A tryptophan on a surface loop was the most distinctive residue of this site, lying within reach of both helices of a 63-residue minibinder. The target was a cellulose binding domain-containing protein from Arthrobacter. Nothing was measured in a lab, so every structure and outcome here was computed.

Target: MAGVPKLDATWGLQSSWWGGHTATLRLTAKEAVRSWSVTYADPNVTRIPTSWGMKCSFIPKTSITCVGADWTTSLKKGQTASVGLQVDGVKPPVKPVLRVTTK

Starting binder: MSLEAAEKIFEKFEKQLDKAIKAIEKAAEKSGKGSPKELNELITKALKNNAKQMEKEMKKLAE

The predicted pose of the binder on its target:
């Protein structure tokens, strides 16, 4: 049922350097979430060397998809969680729009 | 597990990670010898080490 999203997610740049950056996803569960996925465009991504609190995959020079893992696999109503990743690429995306899916 | 405690661990980790990245960048600038690939490799190693430490702290919280 489409309607009020169960999970709010925001993306923020943490640090950047030549050829890479780190970013944080901040999550707020409006309702209990058994699993979640966040996808966003990154026209420059070439690798994701590591992530923390979640697991991420990518389509080169196209997009990044991250899913809940470890202590963020599920979220309780009202729970806020922060997770992050390292991304290789010539420059980070600018205020990417997040596509959030939950179960 | 305490969600507030988990967020405090994550905040500590992010601060430590930011400091490590900046220190590596400064060392590369000062030496004048680090390639961009070498810089990225050093940062990757530091990030993986910090992430392992955060995971250890998260496991203790779950006990």
């Amino acid at each position: 049922m489409a309607g009020v999203p169960k999970l709010d997610a925001t993306w923020g740049l943490q640090s950047s350097w030549w050829g890479g950056h780190t970013a944080t996803l901040r999550l707020t569960a409006k309702e209990a979430v058994r699993s979640w996925s966040v996808t966003y465009a990154d026209p420059n991504v070439t690798r994701i060397p590591t992530s923390w609190g979640m697991k991420c995959s990518f389509i080169p020079k196209t997009s990044i998809t991250c899913v809940g893992a470890d202590w963020t696999t599920s979220l309780k109503k009202g729970q806020t969680a922060s997770v992050g990743l390292q991304v290789d690429g010539v420059k980070p995306p600018v205020k990417p729009v997040l596509r959030v899916t939950t179960k | 597990m305490s969600l507030e405690a988990a967020e405090k661990i994550f905040e500590k980790f992010e601060k430590q990670l930011d400091k490590a990245i900046k220190a590596i960048e400064k060392a590369a600038e000062k030496s004048g010898k680090g390639s961009p690939k070498e810089l990225n490799e050093l940062i990757t190693k530091a990030l993986k080490n910090n992430a392992k430490q955060m995971e250890k702290e998260m496991k203790k919280l779950a006990e």

The first mutant put glutamate in place of the binder's Ala5 and isoleucine in place of Leu17, and predicted affinity rose sharply. Position 5 made no steady contact either way. On helix 1, Leu17 had rested on the target's Trp52, that loop tryptophan, whereas Ile17 met the target's Gln14. The branched side chain may have fitted better, though neither substitution was tested alone. This became the working design.

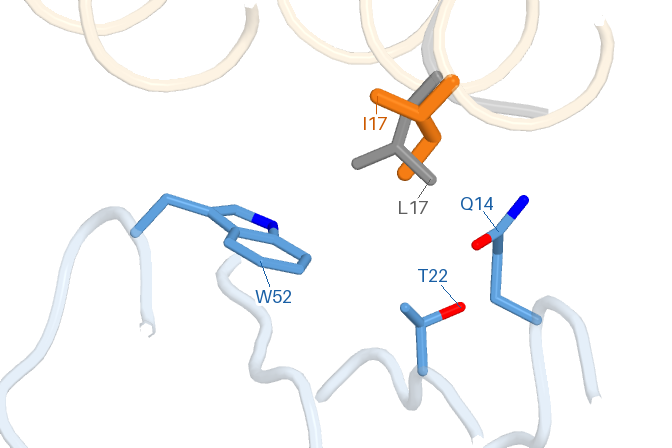
Isoleucine (new, orange) in place of Leu17 (old, gray), with target residues Gln14, Thr22 and Trp52 in blue. Here and below, any dashes link polar atoms that lie close in one sampled model; only those that persist from model to model count as bonds in the text.

Tyrosine in place of Ile17, arginine in place of Lys48, phenylalanine in place of Met54 and lysine in place of Glu55 were expected to hurt badly. Tyr17 swung to the target's Trp52, which lost contact with the binder's Phe13 and Ala51, suggesting crowding. Arg48 also brought positive charge near the target's Arg47.

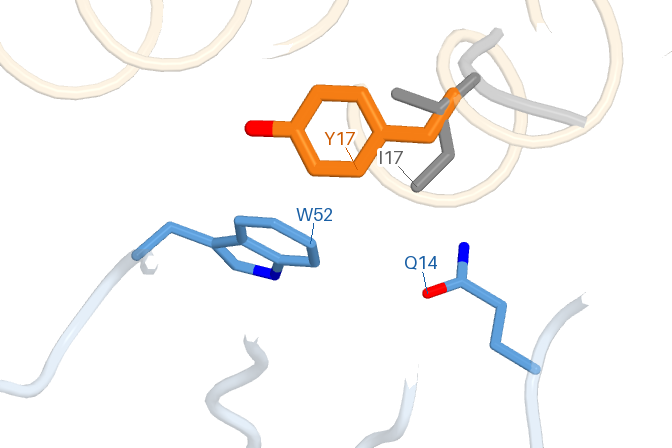
Tyrosine in place of Ile17, with the target's Gln14 and Trp52.

With leucine in place of Phe10 and aspartate in place of Ile43, predicted affinity fell steeply, and the binder could not be placed reliably. Phe10 had covered the target's Thr24, Trp52, Ser82 and Val83, while Ile43 lay on its Trp17. Shrinking one hydrophobic contact and charging the other probably weakened both helices' grip.

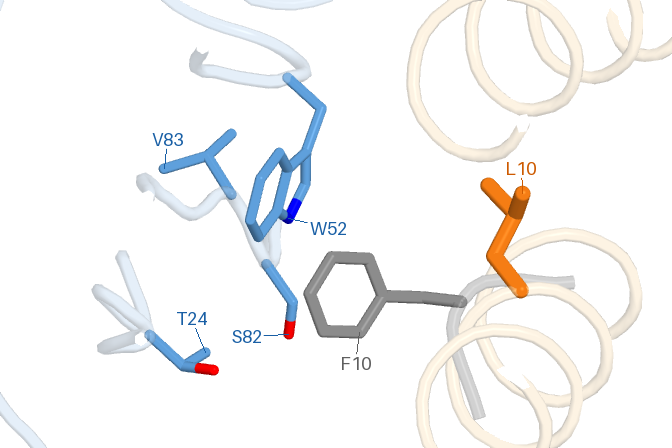
Leucine in place of Phe10, overlaid on the earlier pose, with the target's Thr24, Trp52, Ser82 and Val83.

Tryptophan in place of Pro36 and glutamate in place of Ala51 brought a large predicted fall. These helix 2 positions still touched the target's Trp18 and Trp52 respectively, but the binder's Phe10 slid off the target's Thr24. The added bulk may have shifted the binder.

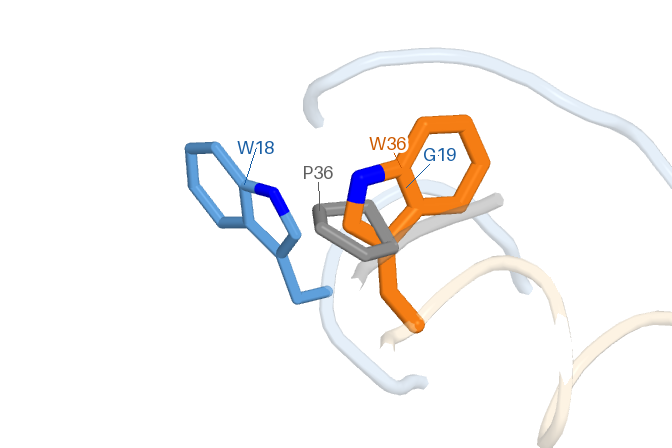
Tryptophan in place of Pro36, with the target's Trp18 and Gly19.

Tyrosine in place of Glu7, leucine in place of Asp18, serine in place of Leu47 and isoleucine in place of Glu55 were expected to hurt greatly. No dependable binding arrangement emerged. The original acids had hydrogen-bonded to the target's Ser82, Ser15 and Gly53 backbone, and Leu47 had covered its Thr22 and Gln86, so several losses could have contributed.

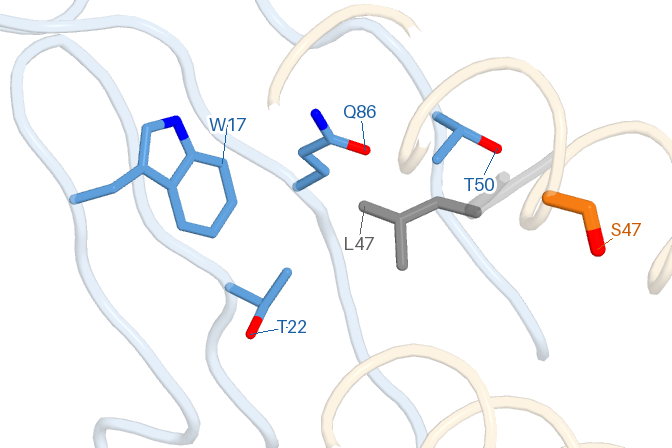
Serine in place of Leu47, with the target's Trp17, Thr22, Thr50 and Gln86.

Lysine in place of Phe13 and proline in place of Ile43 sent predicted affinity far down, leaving the docking uncertain. The old side chains had leaned on the target's Trp52 and Trp17. Lysine is a poor substitute for a hydrophobic ring, and proline probably disrupted helix 2.

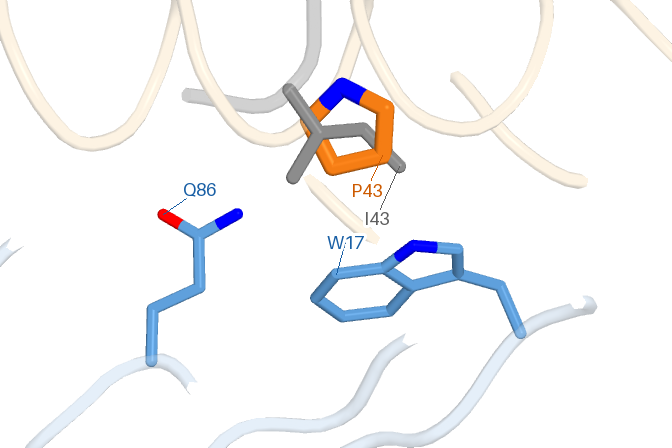
Proline in place of Ile43, with the target's Trp17 and Gln86.

For methionine in place of Phe10 and aspartate in place of Glu14, predicted affinity fell. Met10 left the phenylalanine's patch for the target's Trp71 and Ala81. Asp14 kept the salt bridge to the target's Arg26 but hydrogen-bonded to its Gln14 instead of Thr24, perhaps for lack of reach.

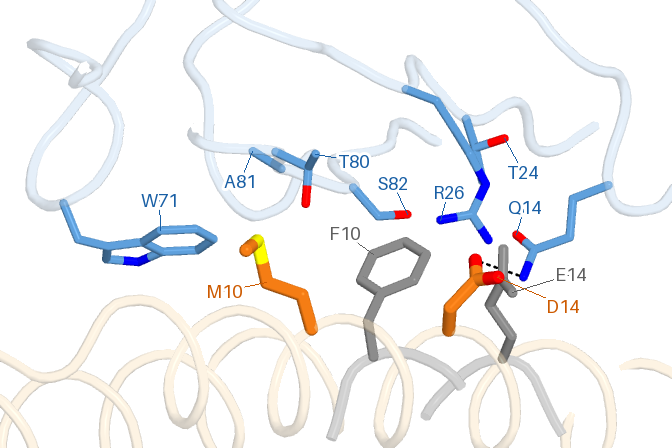
Methionine in place of Phe10 and aspartate in place of Glu14, with the target's Gln14, Thr24, Arg26, Trp71 and Ala81.

Alanine in place of Glu29, serine in place of Asn40, valine in place of Lys48 and asparagine in place of Glu55 lowered predicted affinity substantially. Position 29 stayed off the interface. Ser40 traded hydrogen bonds with the target's Trp17 and Gly19 for others with Arg47, Gln86 and Asp88. Val48 only grazed the target's Thr50 and Asn55 left its Trp52, losses that may have outweighed the new bonds.

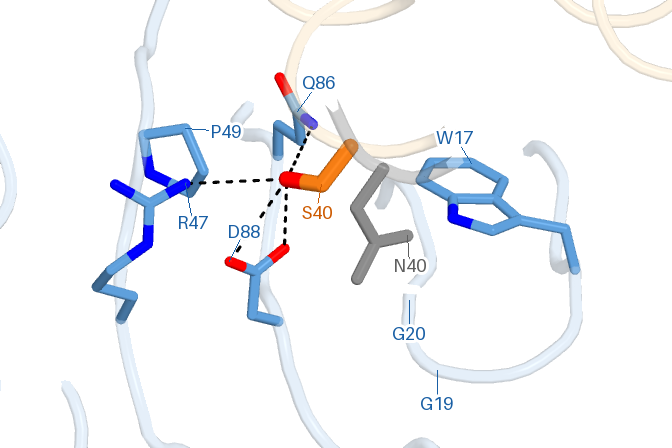
Serine in place of Asn40, with the target's Trp17, Gly19, Arg47, Gln86 and Asp88.

Arginine in place of Lys8, glutamate in place of Lys37, threonine in place of Leu39 and histidine in place of Asn40 raised predicted affinity substantially. His40 hydrogen-bonded to the target's Trp17 and Asp88 while nestling against both, along with Trp18 and Gly19. Glu37 reached the target's Trp18, Thr39 gave up leucine's contact with Trp17, and Arg8 made no steady contact. A small polar ring plausibly suited this aromatic and acidic corner, though its effect was not isolated. The working design took all four substitutions.

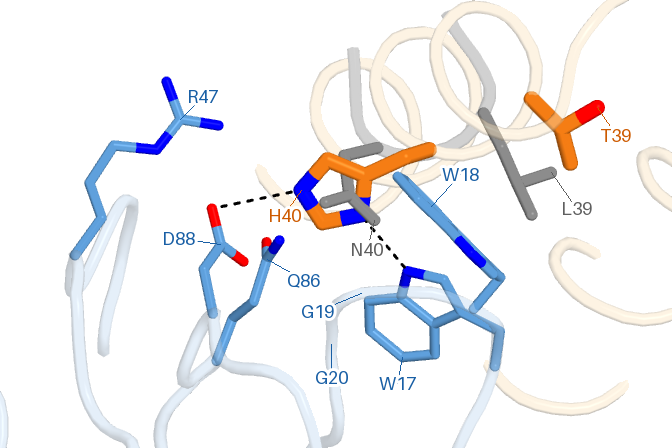
Histidine in place of Asn40 and threonine in place of Leu39, with the target's Trp17, Trp18, Gly19 and Asp88.

Asparagine in place of Glu14 and aspartate in place of Glu37 were expected to hurt considerably. Asp37 still touched the target's Trp18. Neutral Asn14 hydrogen-bonded to the target's Gln14 and Trp52 but lost the Thr24 bond and Arg26 salt bridge, the likelier cause.

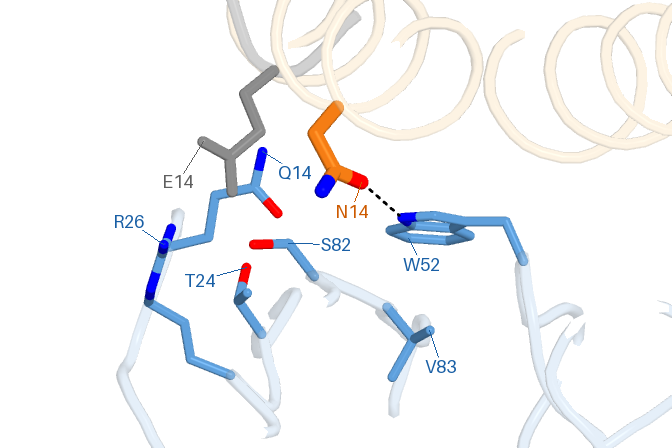
Asparagine in place of Glu14, with the target's Gln14, Thr24, Arg26 and Trp52.

With tyrosine in place of Glu41 and lysine in place of Leu47, predicted affinity dropped heavily and the modelled complex became unreliable. Glu41 had paired with the target's Arg47, and Leu47 had sat among its Trp17, Thr22 and Gln86, where a charge would probably be costly to bury.

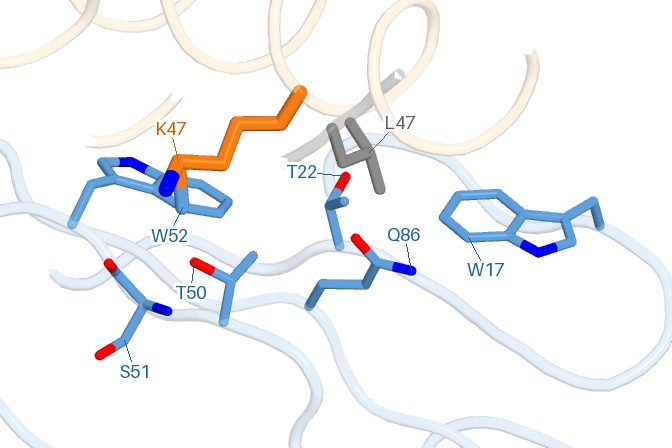
Lysine in place of Leu47, with the target's Trp17, Thr22 and Gln86.

Leucine in place of Met1, methionine in place of Glu7, lysine in place of Ile21 and aspartate in place of Glu25 produced a steep predicted fall. Leu1 only brushed the target's Trp71, Met7 exchanged the Ser82 hydrogen bond for contact with Ala81, Lys21 brought charge beside Trp17, and Asp25 had no steady partner. The binder's Phe10 and Glu14 both left the target's Thr24, suggesting that helix 1 had slipped.

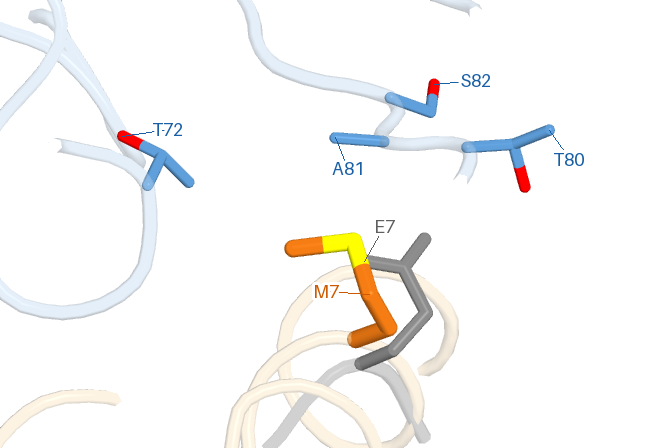
Methionine in place of Glu7, the old binder overlaid on the new pose, with the target's Thr80, Ala81 and Ser82.

Methionine in place of Glu25 and serine in place of Ala51 were expected to hurt a great deal. Met25 settled on the target's Trp17 and Ser51 stayed on Trp52, while the binder's Leu47 and His40 lost contact with Trp17 and Trp18 respectively. Such modest changes did not readily explain so large a fall.

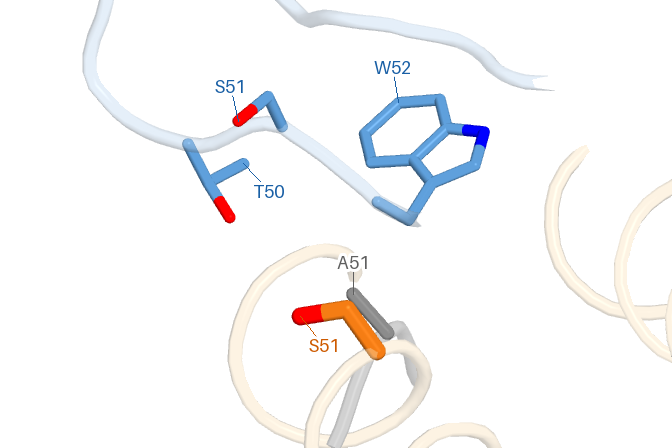
Serine in place of Ala51, with the target's Thr50, Ser51 and Trp52.

Methionine in place of Phe13, isoleucine in place of Glu14, glutamate in place of Pro36 and phenylalanine in place of His40 cut predicted affinity severely. No trustworthy placement was found. Ile14 and Phe40 could not replace the side-chain bonds to the target's Thr24, Arg26, Trp17 and Asp88, and the other substitutions changed residues that had rested on its Trp52 and Trp18.

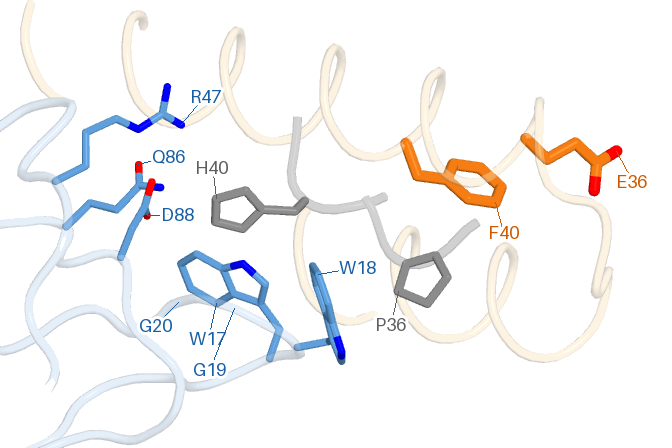
Phenylalanine in place of His40 and glutamate in place of Pro36, overlaid on the earlier pose, with the target's Trp17, Trp18 and Asp88.

Tyrosine in place of Leu3 and phenylalanine in place of Lys48 left predicted affinity about level. Tyr3 added contact with the target's Lys76 and a hydrogen bond to Gln79, while Phe48 largely withdrew from its Pro49 and Thr50. Gain and loss may have cancelled, and the working design stayed unchanged.

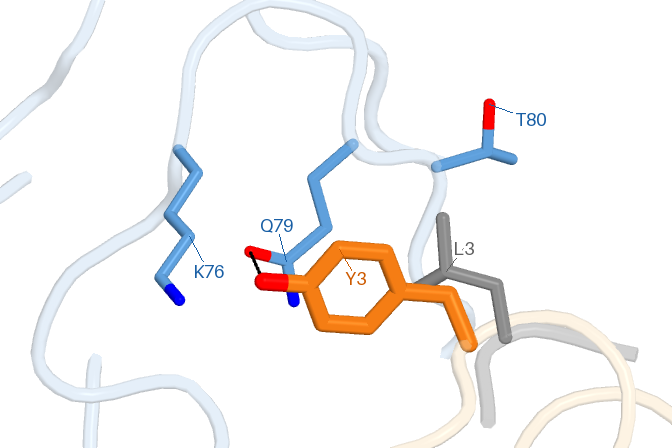
Tyrosine in place of Leu3, with the target's Lys76, Gln79 and Thr80.

Asparagine in place of Leu3 and phenylalanine in place of Met54 were expected to help. Leu3 had only leaned on the target's Gln79, whereas Asn3 also hydrogen-bonded to the Gly78 backbone and to Thr80, as suits a small amide beside a strand. Phe54 kept methionine's partners, the target's Trp52 and Trp71, although Phe10 left Trp52. Either substitution could have driven the gain, and both were carried forward.

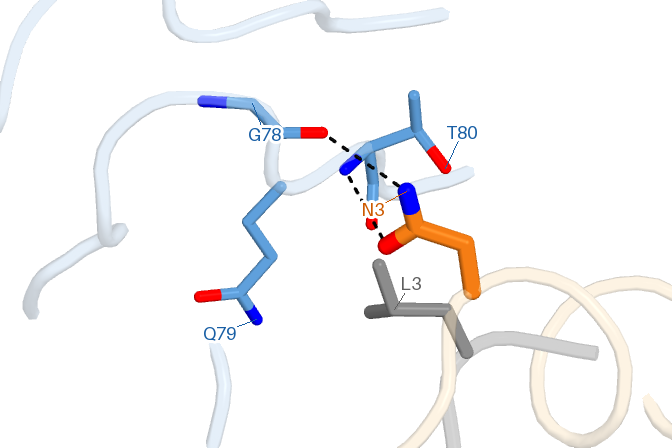
Asparagine in place of Leu3, with the target's Gly78, Gln79 and Thr80.

With tyrosine in place of His40 and valine in place of Ile43, predicted affinity fell sharply. Val43 still touched the target's Trp17. Tyr40 kept a bond to the target's Asp88 but abandoned Trp17, Trp18 and Gly19 for Arg47 and Pro49, perhaps being too large for histidine's niche.

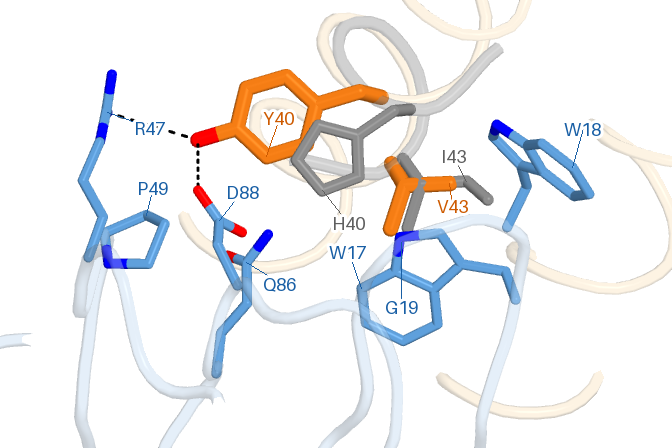
Tyrosine in place of His40 and valine in place of Ile43, with the target's Trp17, Trp18, Arg47, Pro49 and Asp88.

The best design overall carried Asn3, Glu5, Arg8, Ile17, Glu37, Thr39, His40 and Phe54, with predicted affinity far above the start.

Final binder: MSNEEAERIFEKFEKQIDKAIKAIEKAAEKSGKGSPEETHELITKALKNNAKQFEKEMKKLAE

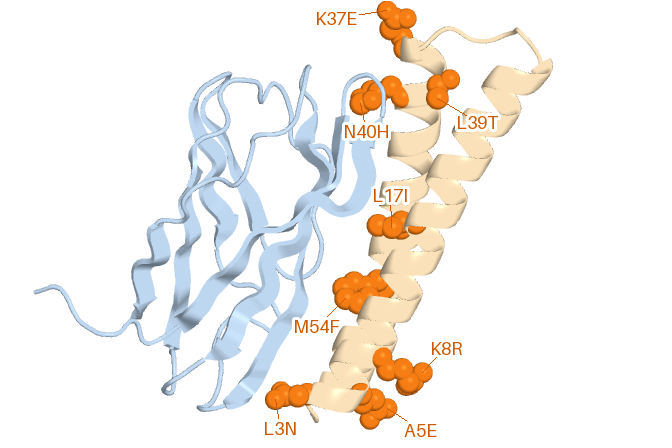
The final complex, with target pale blue, binder pale orange and side chains differing from the start as orange spheres.

Substitutions always came in groups, so individual preferences remained inferences. The predictions favored hydrophobic cover for the target's tryptophans: binder Ile21, Ile43 and Leu47 on Trp17, Phe13 and a small Ala51 on Trp52, and Phe54 between Trp52 and Trp71. Binder Phe10 suited the patch around the target's Thr24 and Val83, and Ile17 its Gln14.

Among polar contacts, they favored binder Glu14 at the target's Thr24 and Arg26, His40 between Trp17 and Asp88, Asn3 at Gly78 and Thr80, and Glu7 at Ser82. They argued against charges at binder positions 13, 21, 43 and 47, proline within helix 2, smaller residues at 10, shorter or neutral ones at 14, and larger rings at 17, 36 and 40.